A minibinder for Sle1_080, one mutant at a time

An arginine sat on a loop of Sle1_080, a Streptomyces protein, offering a binder a positive charge, hydrogen bond donors and a long stem to lean against. The site around it was mostly loop, with some strand alongside. A 69-residue minibinder was mutated against this surface, and each mutant was compared with the baseline, the best design up to that point. All structures and effects on binding came from prediction, and none was measured.

Target sequence: MAGAPAEARREELCAWLTANNIRPKDVPLDADLYLAPHPDGTVHIHYEAFHLTADGHRHLDERGEKAAIERRSTPLLVDPPDWWEPYRKPTRQQLLDVIGKIRALHKPQPDGSGFPDSNHCGTCSQDGGDGYQYLVPWPCPTIRIIENEVNP

Starting binder: MVEIFVELPPGSPDALILKERLRGLARVRIIREGLDIEVDEENVDLVYAIIRRRLGDGARVRQTDRRHR

Folding the sequences together gives this model.
Amino acid sequence: MAGAPAEARREELCAWLTANNIRPKDVPLDADLYLAPHPDGTVHIHYEAFHLTADGHRHLDERGEKAAIERRSTPLLVDPPDWWEPYRKPTRQQLLDVIGKIRALHKPQPDGSGFPDSNHCGTCSQDGGDGYQYLVPWPCPTIRIIENEVNP
Amino acid sequence: MVEIFVELPPGSPDALILKERLRGLARVRIIREGLDIEVDEENVDLVYAIIRRRLGDGARVRQTDRRHR
Repeated sequence: MAGAPAEARREELCAWLTANNIRPKDVPLDADLYLAPHPDGTVHIHYEAFHLTADGHRHLDERGEKAAIERRSTPLLVDPPDWWEPYRKPTRQQLLDVIGKIRALHKPQPDGSGFPDSNHCGTCSQDGGDGYQYLVPWPCPTIRIIENEVNP
Repeated sequence: MVEIFVELPPGSPDALILKERLRGLARVRIIREGLDIEVDEENVDLVYAIIRRRLGDGARVRQTDRRHR
């Protein structure tokens, strides 16, 4: 039997799921459950749920090997309990991949001065039209932050 | 709540496979003699189907009703 604090916390999470229009009985034991931002600027609840037959029954996957479980998301309507850690922490590799993508957006380009090794950031710099340019020298502030903070 | 015990040889790779396949349906503990499975009555049929799918009809399985509230 779970202790009183563990049972109370489970009940509190179930109440929270219900307040967000998620039936707790559809959520598997130890289901993946977390909050994440959505591109529209809102926060969504991401969760696993049993897939149900037309008659409302849980069933096995096509291979008959495990429960048919699907991933769902729904907008967050009611905040979770304060004690619950709602967000996934990114892995180290995910963070490195994001930093790499940001770094790759910024590229040195010759600035037109004719001097060797005189470059600007092609992404940060602006072409004002009609022959004017606003050039950001390479390395740009973004690259300087990455190089100084990631590789101290 | 129902307890199901599945006998497996020590070190059987089926222990980890079944623990993964039963995720979401039941709590599974790997012990020296096999698997100790705690499952709500509504999921018992699915748990048996998963066990029989992997181990066949010859699997040695015991069940105890541990329903207390």

In the starting model, the binder's first helix carried Arg21, Arg23, Gly24 and Leu25, with Arg27 on the strand beyond. Its second helix laid Glu42, Asn43, Leu46, Ile50 and Arg53 along the target loop that began with that arginine, Arg58.

G24N+A26Y+N43I was predicted to make the binder far less potent than the baseline. The mutant could not be placed reliably on the target. Binder Gly24 had made a backbone hydrogen bond to target Leu29, which Ala26 only brushed, and both positions grew larger. Isoleucine also had no polar group to replace the hydrogen bond from binder Asn43 to target Arg58.

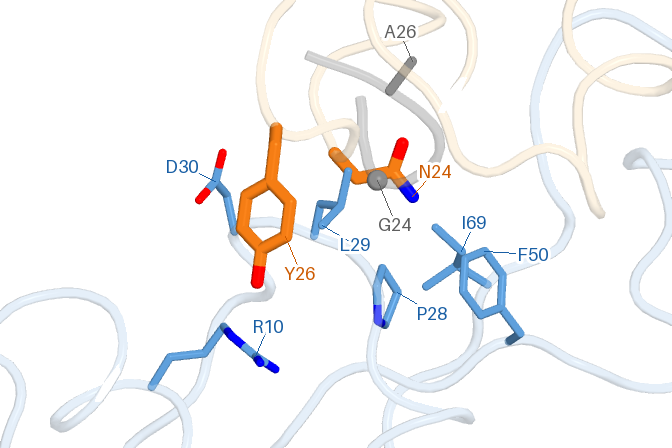
G24N and A26Y laid onto the baseline pose near target Pro28, Leu29 and Asp30, with old side chains gray, new ones orange and target residues blue. Only one of the repeated predictions is pictured each time, with dashes for its possible hydrogen bonds; only those that persist from model to model count as bonds in the text.

The computed outcome of N43Q+I50L was a large loss of binding, with no dependable pose. Both swaps were chemically mild, but glutamine put the amide that had bonded to target Arg58 one carbon farther out. Leucine moved the branch of a side chain that had rested against target Leu60, Glu65 and Lys66. Shape may have mattered at either position.

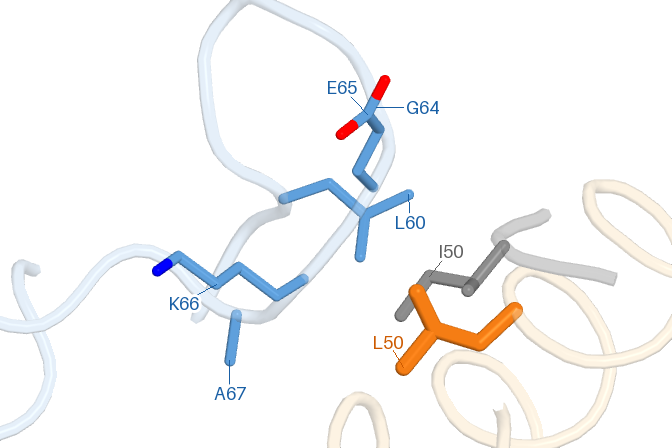
I50L beside target Leu60, Glu65 and Lys66.

For predicted binding, L46F+A49Q was very harmful. Binder Leu46 had nestled against target Arg58, His59 and Leu60, while Ala49 only grazed Leu60. A rigid ring and a longer polar side chain could have crowded this loop, though the model found no clear arrangement in which to check that.

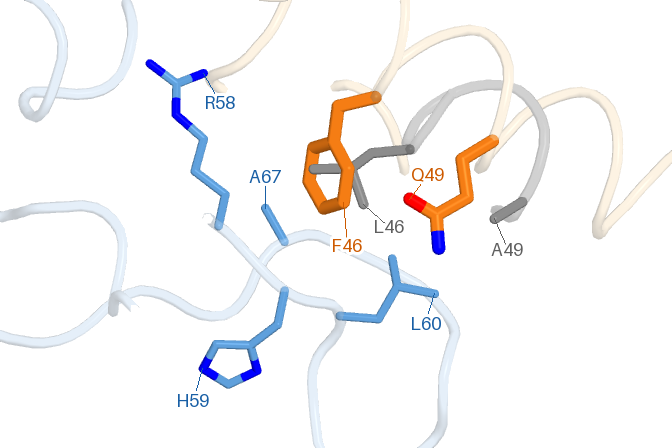
L46F and A49Q next to target Arg58, His59 and Leu60.

Introducing R21I+N43E sharply lowered predicted binding. Isoleucine could not keep the salt bridge from binder Arg21 to target Glu65. Glutamate at binder position 43 might in principle have paired with target Arg58, but no convincing complex emerged.

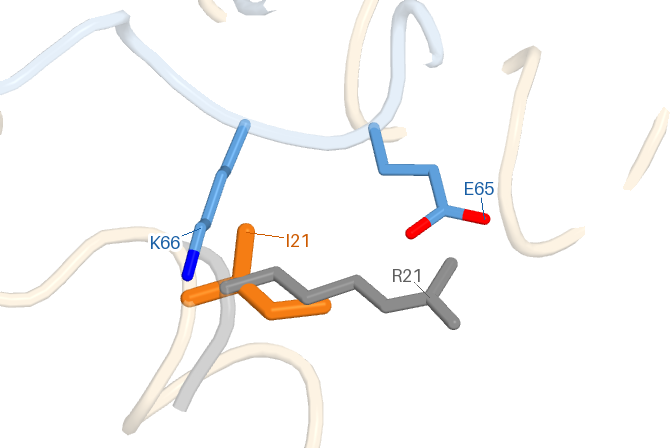
R21I with target Glu65 and Lys66.

The binder bearing R21W+A49K+R53Y was expected to engage the target far less tightly than the baseline, and its placement was uncertain. Aromatic rings replaced two binder arginines, one paired with target Glu65 and the other hydrogen bonded to the backbone of target Arg63. The new lysine supplied a positive charge, but at a position that had faced the hydrophobic target Leu60.

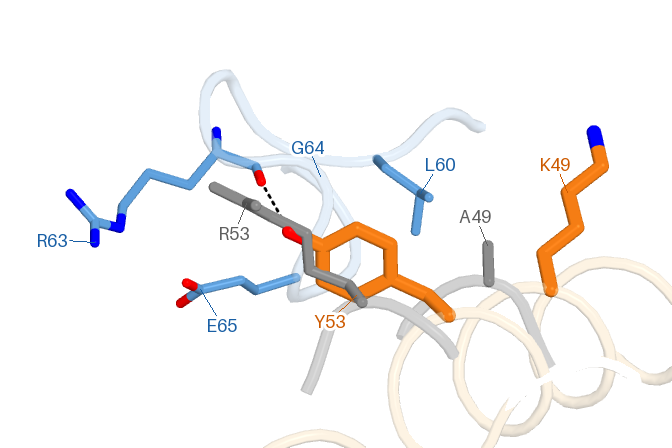
R53Y and A49K near target Leu60, Arg63 and Gly64.

A26V+E42W+I50W left the binder much weaker in the prediction, without a trustworthy pose. Tryptophan removed the charge that binder Glu42 had offered target Arg58, and a second one probably needed more room than Ile50 had occupied against the same loop. Valine added a little bulk near target Leu29.

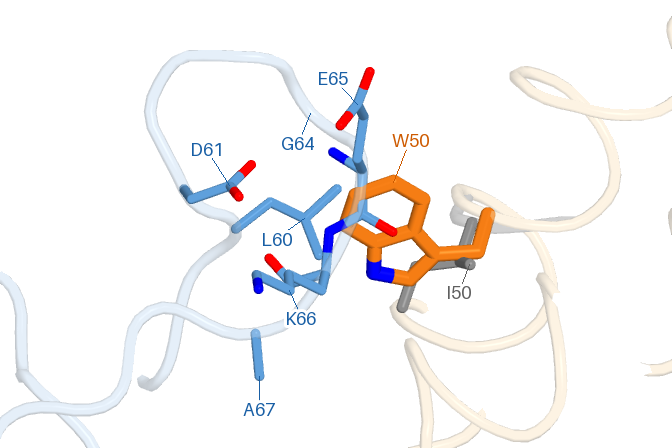
I50W laid onto the baseline pose beside target Leu60, Glu65 and Lys66.

The modelled result of R21E+L46A+R53A was a steep drop in binding. Glutamate brought a like charge toward target Glu65, while the alanines stripped away the side chains that had met target Arg58 through Leu60 and the backbone of Arg63. Any of these could explain why the binder found no settled position.

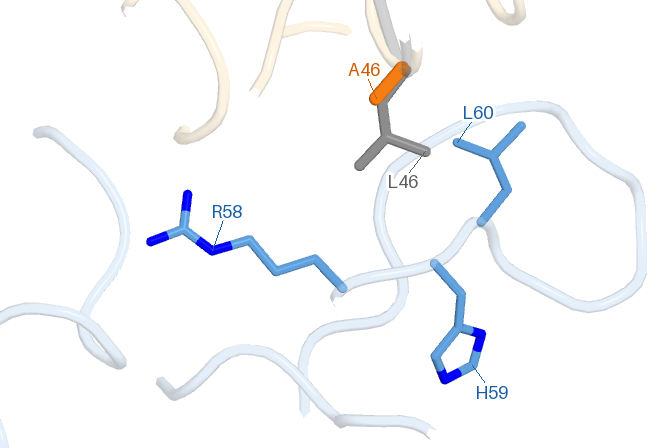
L46A laid onto the baseline pose by target Arg58, His59 and Leu60.

E42D+L46I was harmful to predicted binding. The shorter aspartate only skimmed target Lys25 and Arg58, and the salt bridge was gone. Ile46 kept the leucine's partners and added target Ala67. Farther away, binder Arg23 and Arg27 lost their salt bridges to target Glu48 and Asp30, and binder Ile50 slipped off target Glu65, so the cost may have been spread across the interface.

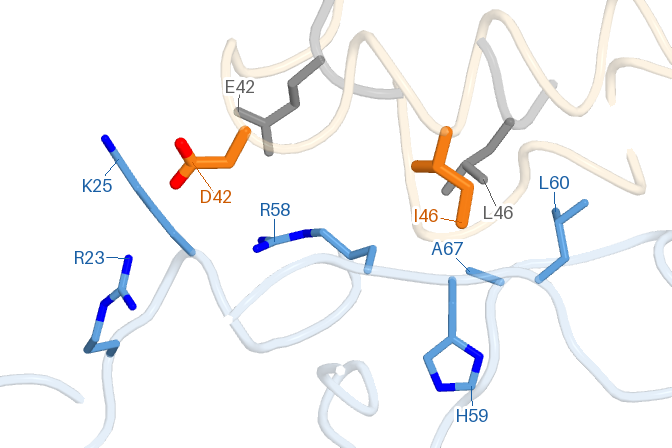
L46I and E42D with target Lys25, Arg58, His59, Leu60 and Ala67.

Introducing R23Q+L25A+R27K reduced computed binding. Binder Gln23 found no lasting partner in place of target Glu48, and Lys27 brushed target Leu29 instead of pairing with Asp30. Binder Leu25 had covered target Phe50 and Ala67, whereas alanine scarcely reached Phe50. The binder gained packing through Arg21, Leu46 and Ala49, apparently too little to compensate, and its Ile50 again left target Glu65.

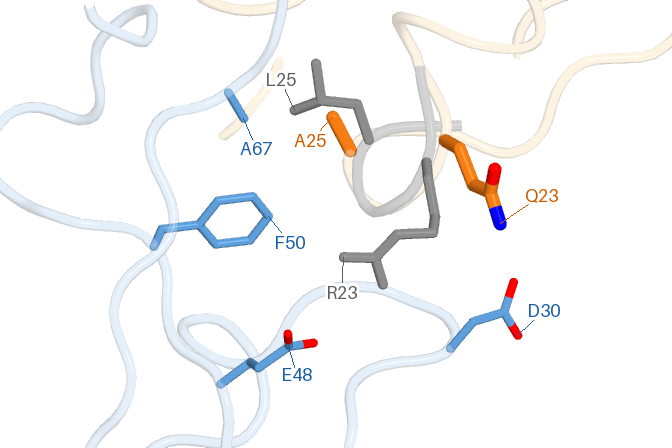
L25A and R23Q among target Asp30, Glu48, Phe50 and Ala67.

The binder bearing E42D+A49F was predicted to hold the target less tightly than the baseline. Phe49 settled against target Leu60, and binder Arg53 gained a hydrogen bond to the backbone of target Gly64. Yet Asp42 once more fell short of a salt bridge with target Arg58. The repeat suggested that glutamate's extra carbon mattered, although E42D was never tested alone.

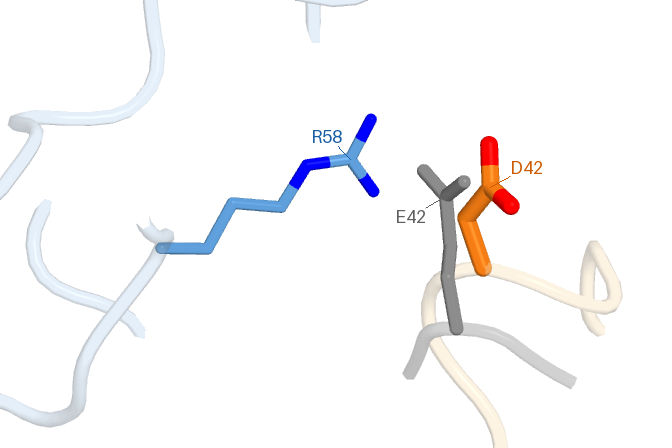
E42D beside target Arg58.

R23Y+A26L+R53L rendered the binder far less potent in the model, with no well-defined complex. Tyrosine gave up the charge that had paired with target Glu48, and Leu26 added bulk near target Leu29. Leu53 had no side-chain donor for the backbone of target Arg63. Their separate effects could not be untangled.

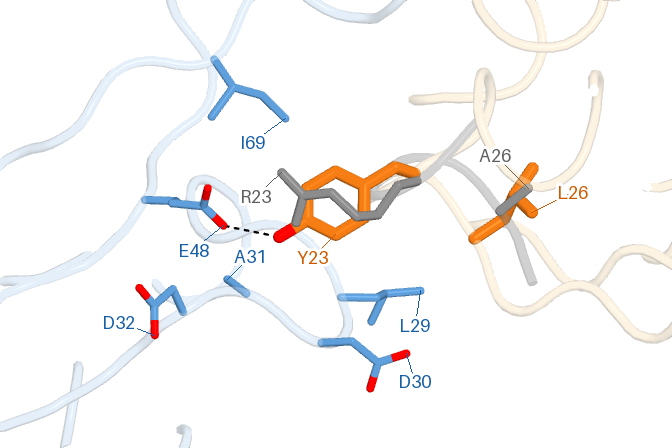
R23Y and A26L near target Leu29, Asp30, Glu48 and Ile69.

The predicted outcome of R21K+N43D+L46I was a large loss of binding. Lysine kept the charge facing target Glu65 but with less reach, and aspartate replaced the amide at target Arg58 with an acid. No reliable pose formed. Since Ile46 had kept its packing in an earlier mutant, suspicion leaned toward the other mutations, or the combination.

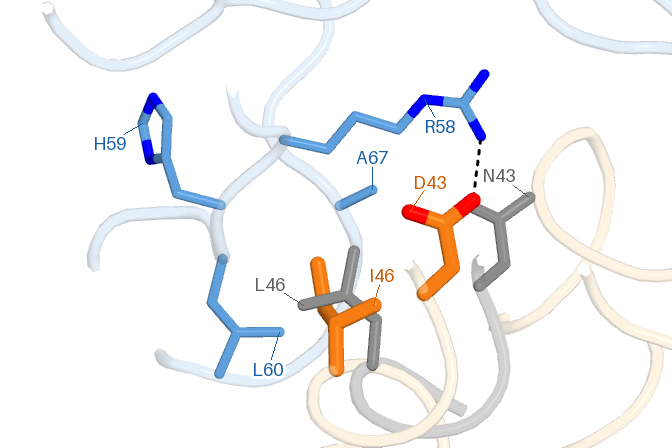
L46I and N43D along target Arg58, His59 and Leu60.

For modelled binding, G24Y+A26N was detrimental. Binder Tyr24 lay against target Pro28, Glu48 and Ile69 and hydrogen bonded to Glu48, while Asn26 stayed marginal at target Leu29. However, the backbone bond from binder position 24 to Leu29 disappeared, as did the salt bridges of binder Arg23 and Arg27. The large ring seemed to win its contacts at the expense of existing ones.

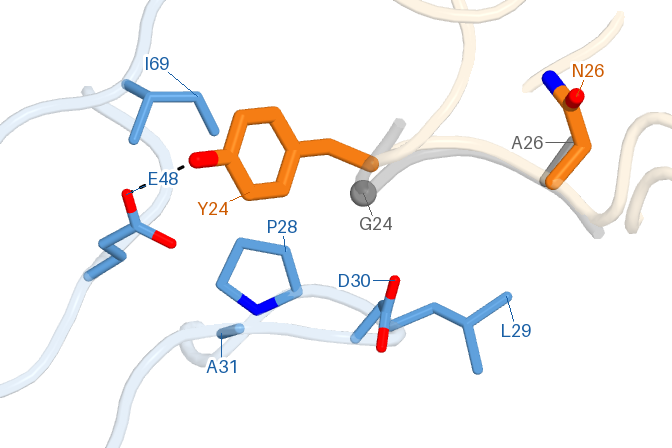
G24Y and A26N with target Pro28, Leu29, Glu48 and Ile69.

Introducing R21M+L25V+R53Q cut predicted binding severely and left the pose unresolved. Methionine could not form a salt bridge with target Glu65. Valine offered less reach toward target Phe50 and Ala67, and glutamine may have been too short for the backbone of target Arg63.

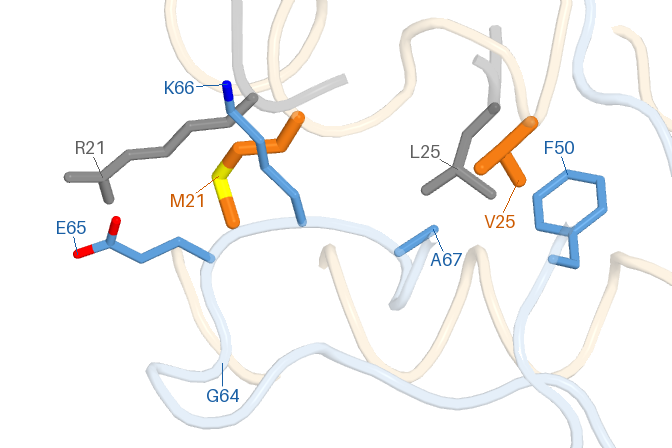
R21M and L25V near target Phe50, Glu65 and Ala67.

The binder bearing R23Y+D40E was predicted to engage the target more tightly, and it became the baseline. Tyr23 traded the salt bridge to target Glu48 for a hydrogen bond and laid its ring against Glu48 and Ile69. Binder Glu20 gained a salt bridge to target Lys66, and binder Arg27 came to rest on target Leu29. Position 40 made no lasting contact with either side chain, so tyrosine was the likelier contributor, though it was not isolated. Its earlier poor showing may have come from the accompanying A26L and R53L.

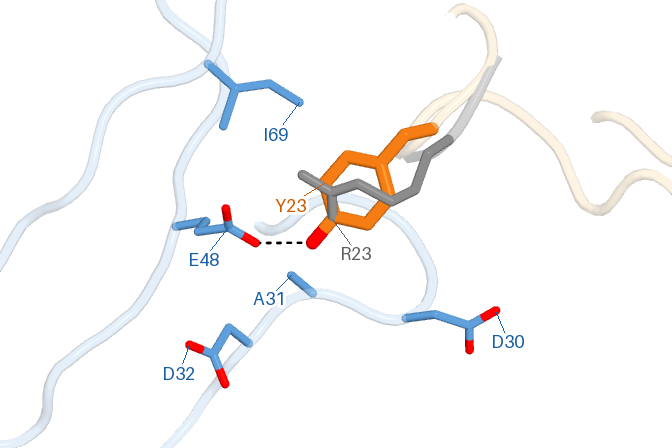
R23Y with target Asp30, Glu48 and Ile69.

G24K+N43Q made the binder less potent than this new baseline in the prediction. Lys24 kept the backbone bond to target Leu29, touched Pro28 and Ile69, and formed a salt bridge with Glu48. But the pose shifted, binder Tyr23 lost its hold on Glu48, and binder Glu20 parted from target Lys66. Lysine and tyrosine may have competed for the same acid. Binder Gln43, meanwhile, leaned on target Arg58 without asparagine's hydrogen bond.

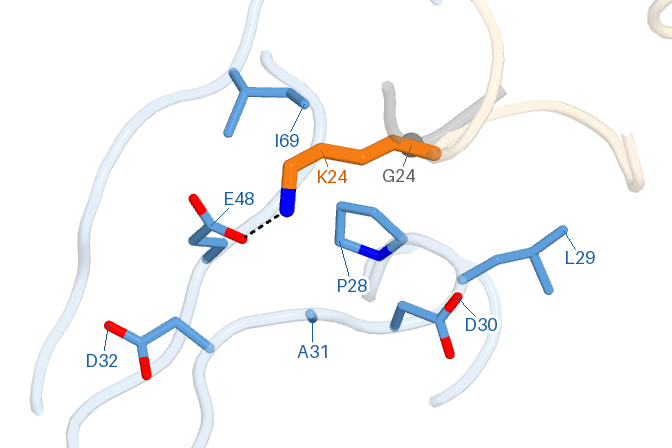
G24K near target Pro28, Leu29, Glu48 and Ile69.

The computed outcome of E20D+E42H+I50M was a heavy loss of binding, with no credible placement. Aspartate shortened the acid that had reached target Lys66, and histidine removed the negative charge facing target Arg58. Methionine put a flexible chain where branched isoleucine had fitted against target Leu60, Glu65 and Lys66.

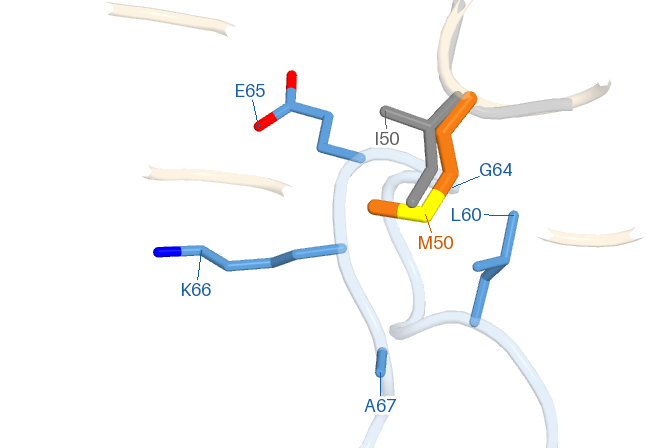
I50M laid onto the baseline pose by target Leu60, Glu65 and Lys66.

For predicted binding, Y23R+G24H+T64S was beneficial, and this mutant became the baseline. His24 sat against target Pro28 and Ile69, kept the backbone bond to Leu29 and made a further hydrogen bond to that residue's backbone. The restored binder Arg23 paired with target Asp30, leaving Glu48 and Ile69. Binder Arg27 lost both Asp30 and Leu29, binder Glu20 lost target Lys66, and position 64 stayed out of steady contact. Histidine plausibly succeeded by adding packing while reinforcing the Leu29 link, which asparagine, tyrosine and lysine had not been seen to do, but no mutant tested it alone.

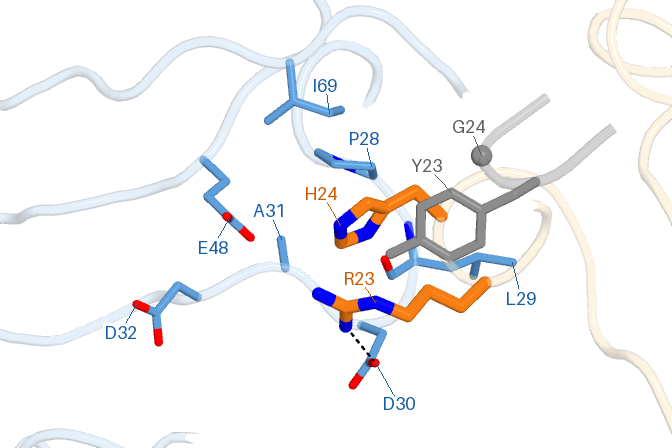
G24H and Y23R with target Pro28, Leu29, Asp30 and Ile69.

That design was the best overall, differing from the start by G24H+D40E+T64S. It was predicted to bind far better than the starting binder, with a confidently modelled interface.

Final binder: MVEIFVELPPGSPDALILKERLRHLARVRIIREGLDIEVEEENVDLVYAIIRRRLGDGARVRQSDRRHR

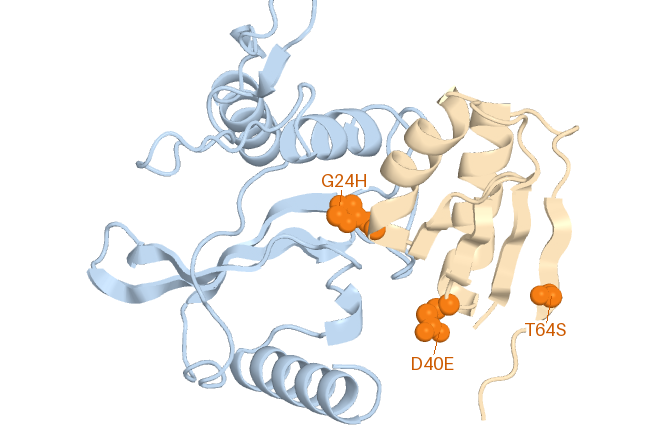
The final complex, with the target pale blue, the binder pale orange and side chains that differ from the start as orange spheres.

For this target, the predictions favored a second binder helix left as it began. Glu42 and Asn43 gave target Arg58 a long acid and a short amide. Leu46 and Ile50 set branched hydrophobic side chains along the loop around target Leu60, and Arg53 reached the backbone of target Arg63. On the first helix, they favored Arg21 for target Glu65, Leu25 for target Phe50 and Ala67, and histidine at 24 to cover target Pro28 and Ile69 while bonding to the Leu29 backbone. Binder position 23 could take tyrosine facing target Glu48 or, alongside His24, arginine facing target Asp30.

The predictions argued against shortening or neutralizing binder Glu42, replacing Arg21, Asn43 or Arg53, shrinking Leu25, or reshaping Leu46 and Ile50, though each warning rested on combined mutations. They also discouraged side chains at binder position 24 that gained target Glu48 while costing their neighbors established contacts. Binder Arg27 ended up near the like charge of target Arg10, a possible liability left untested in the final design.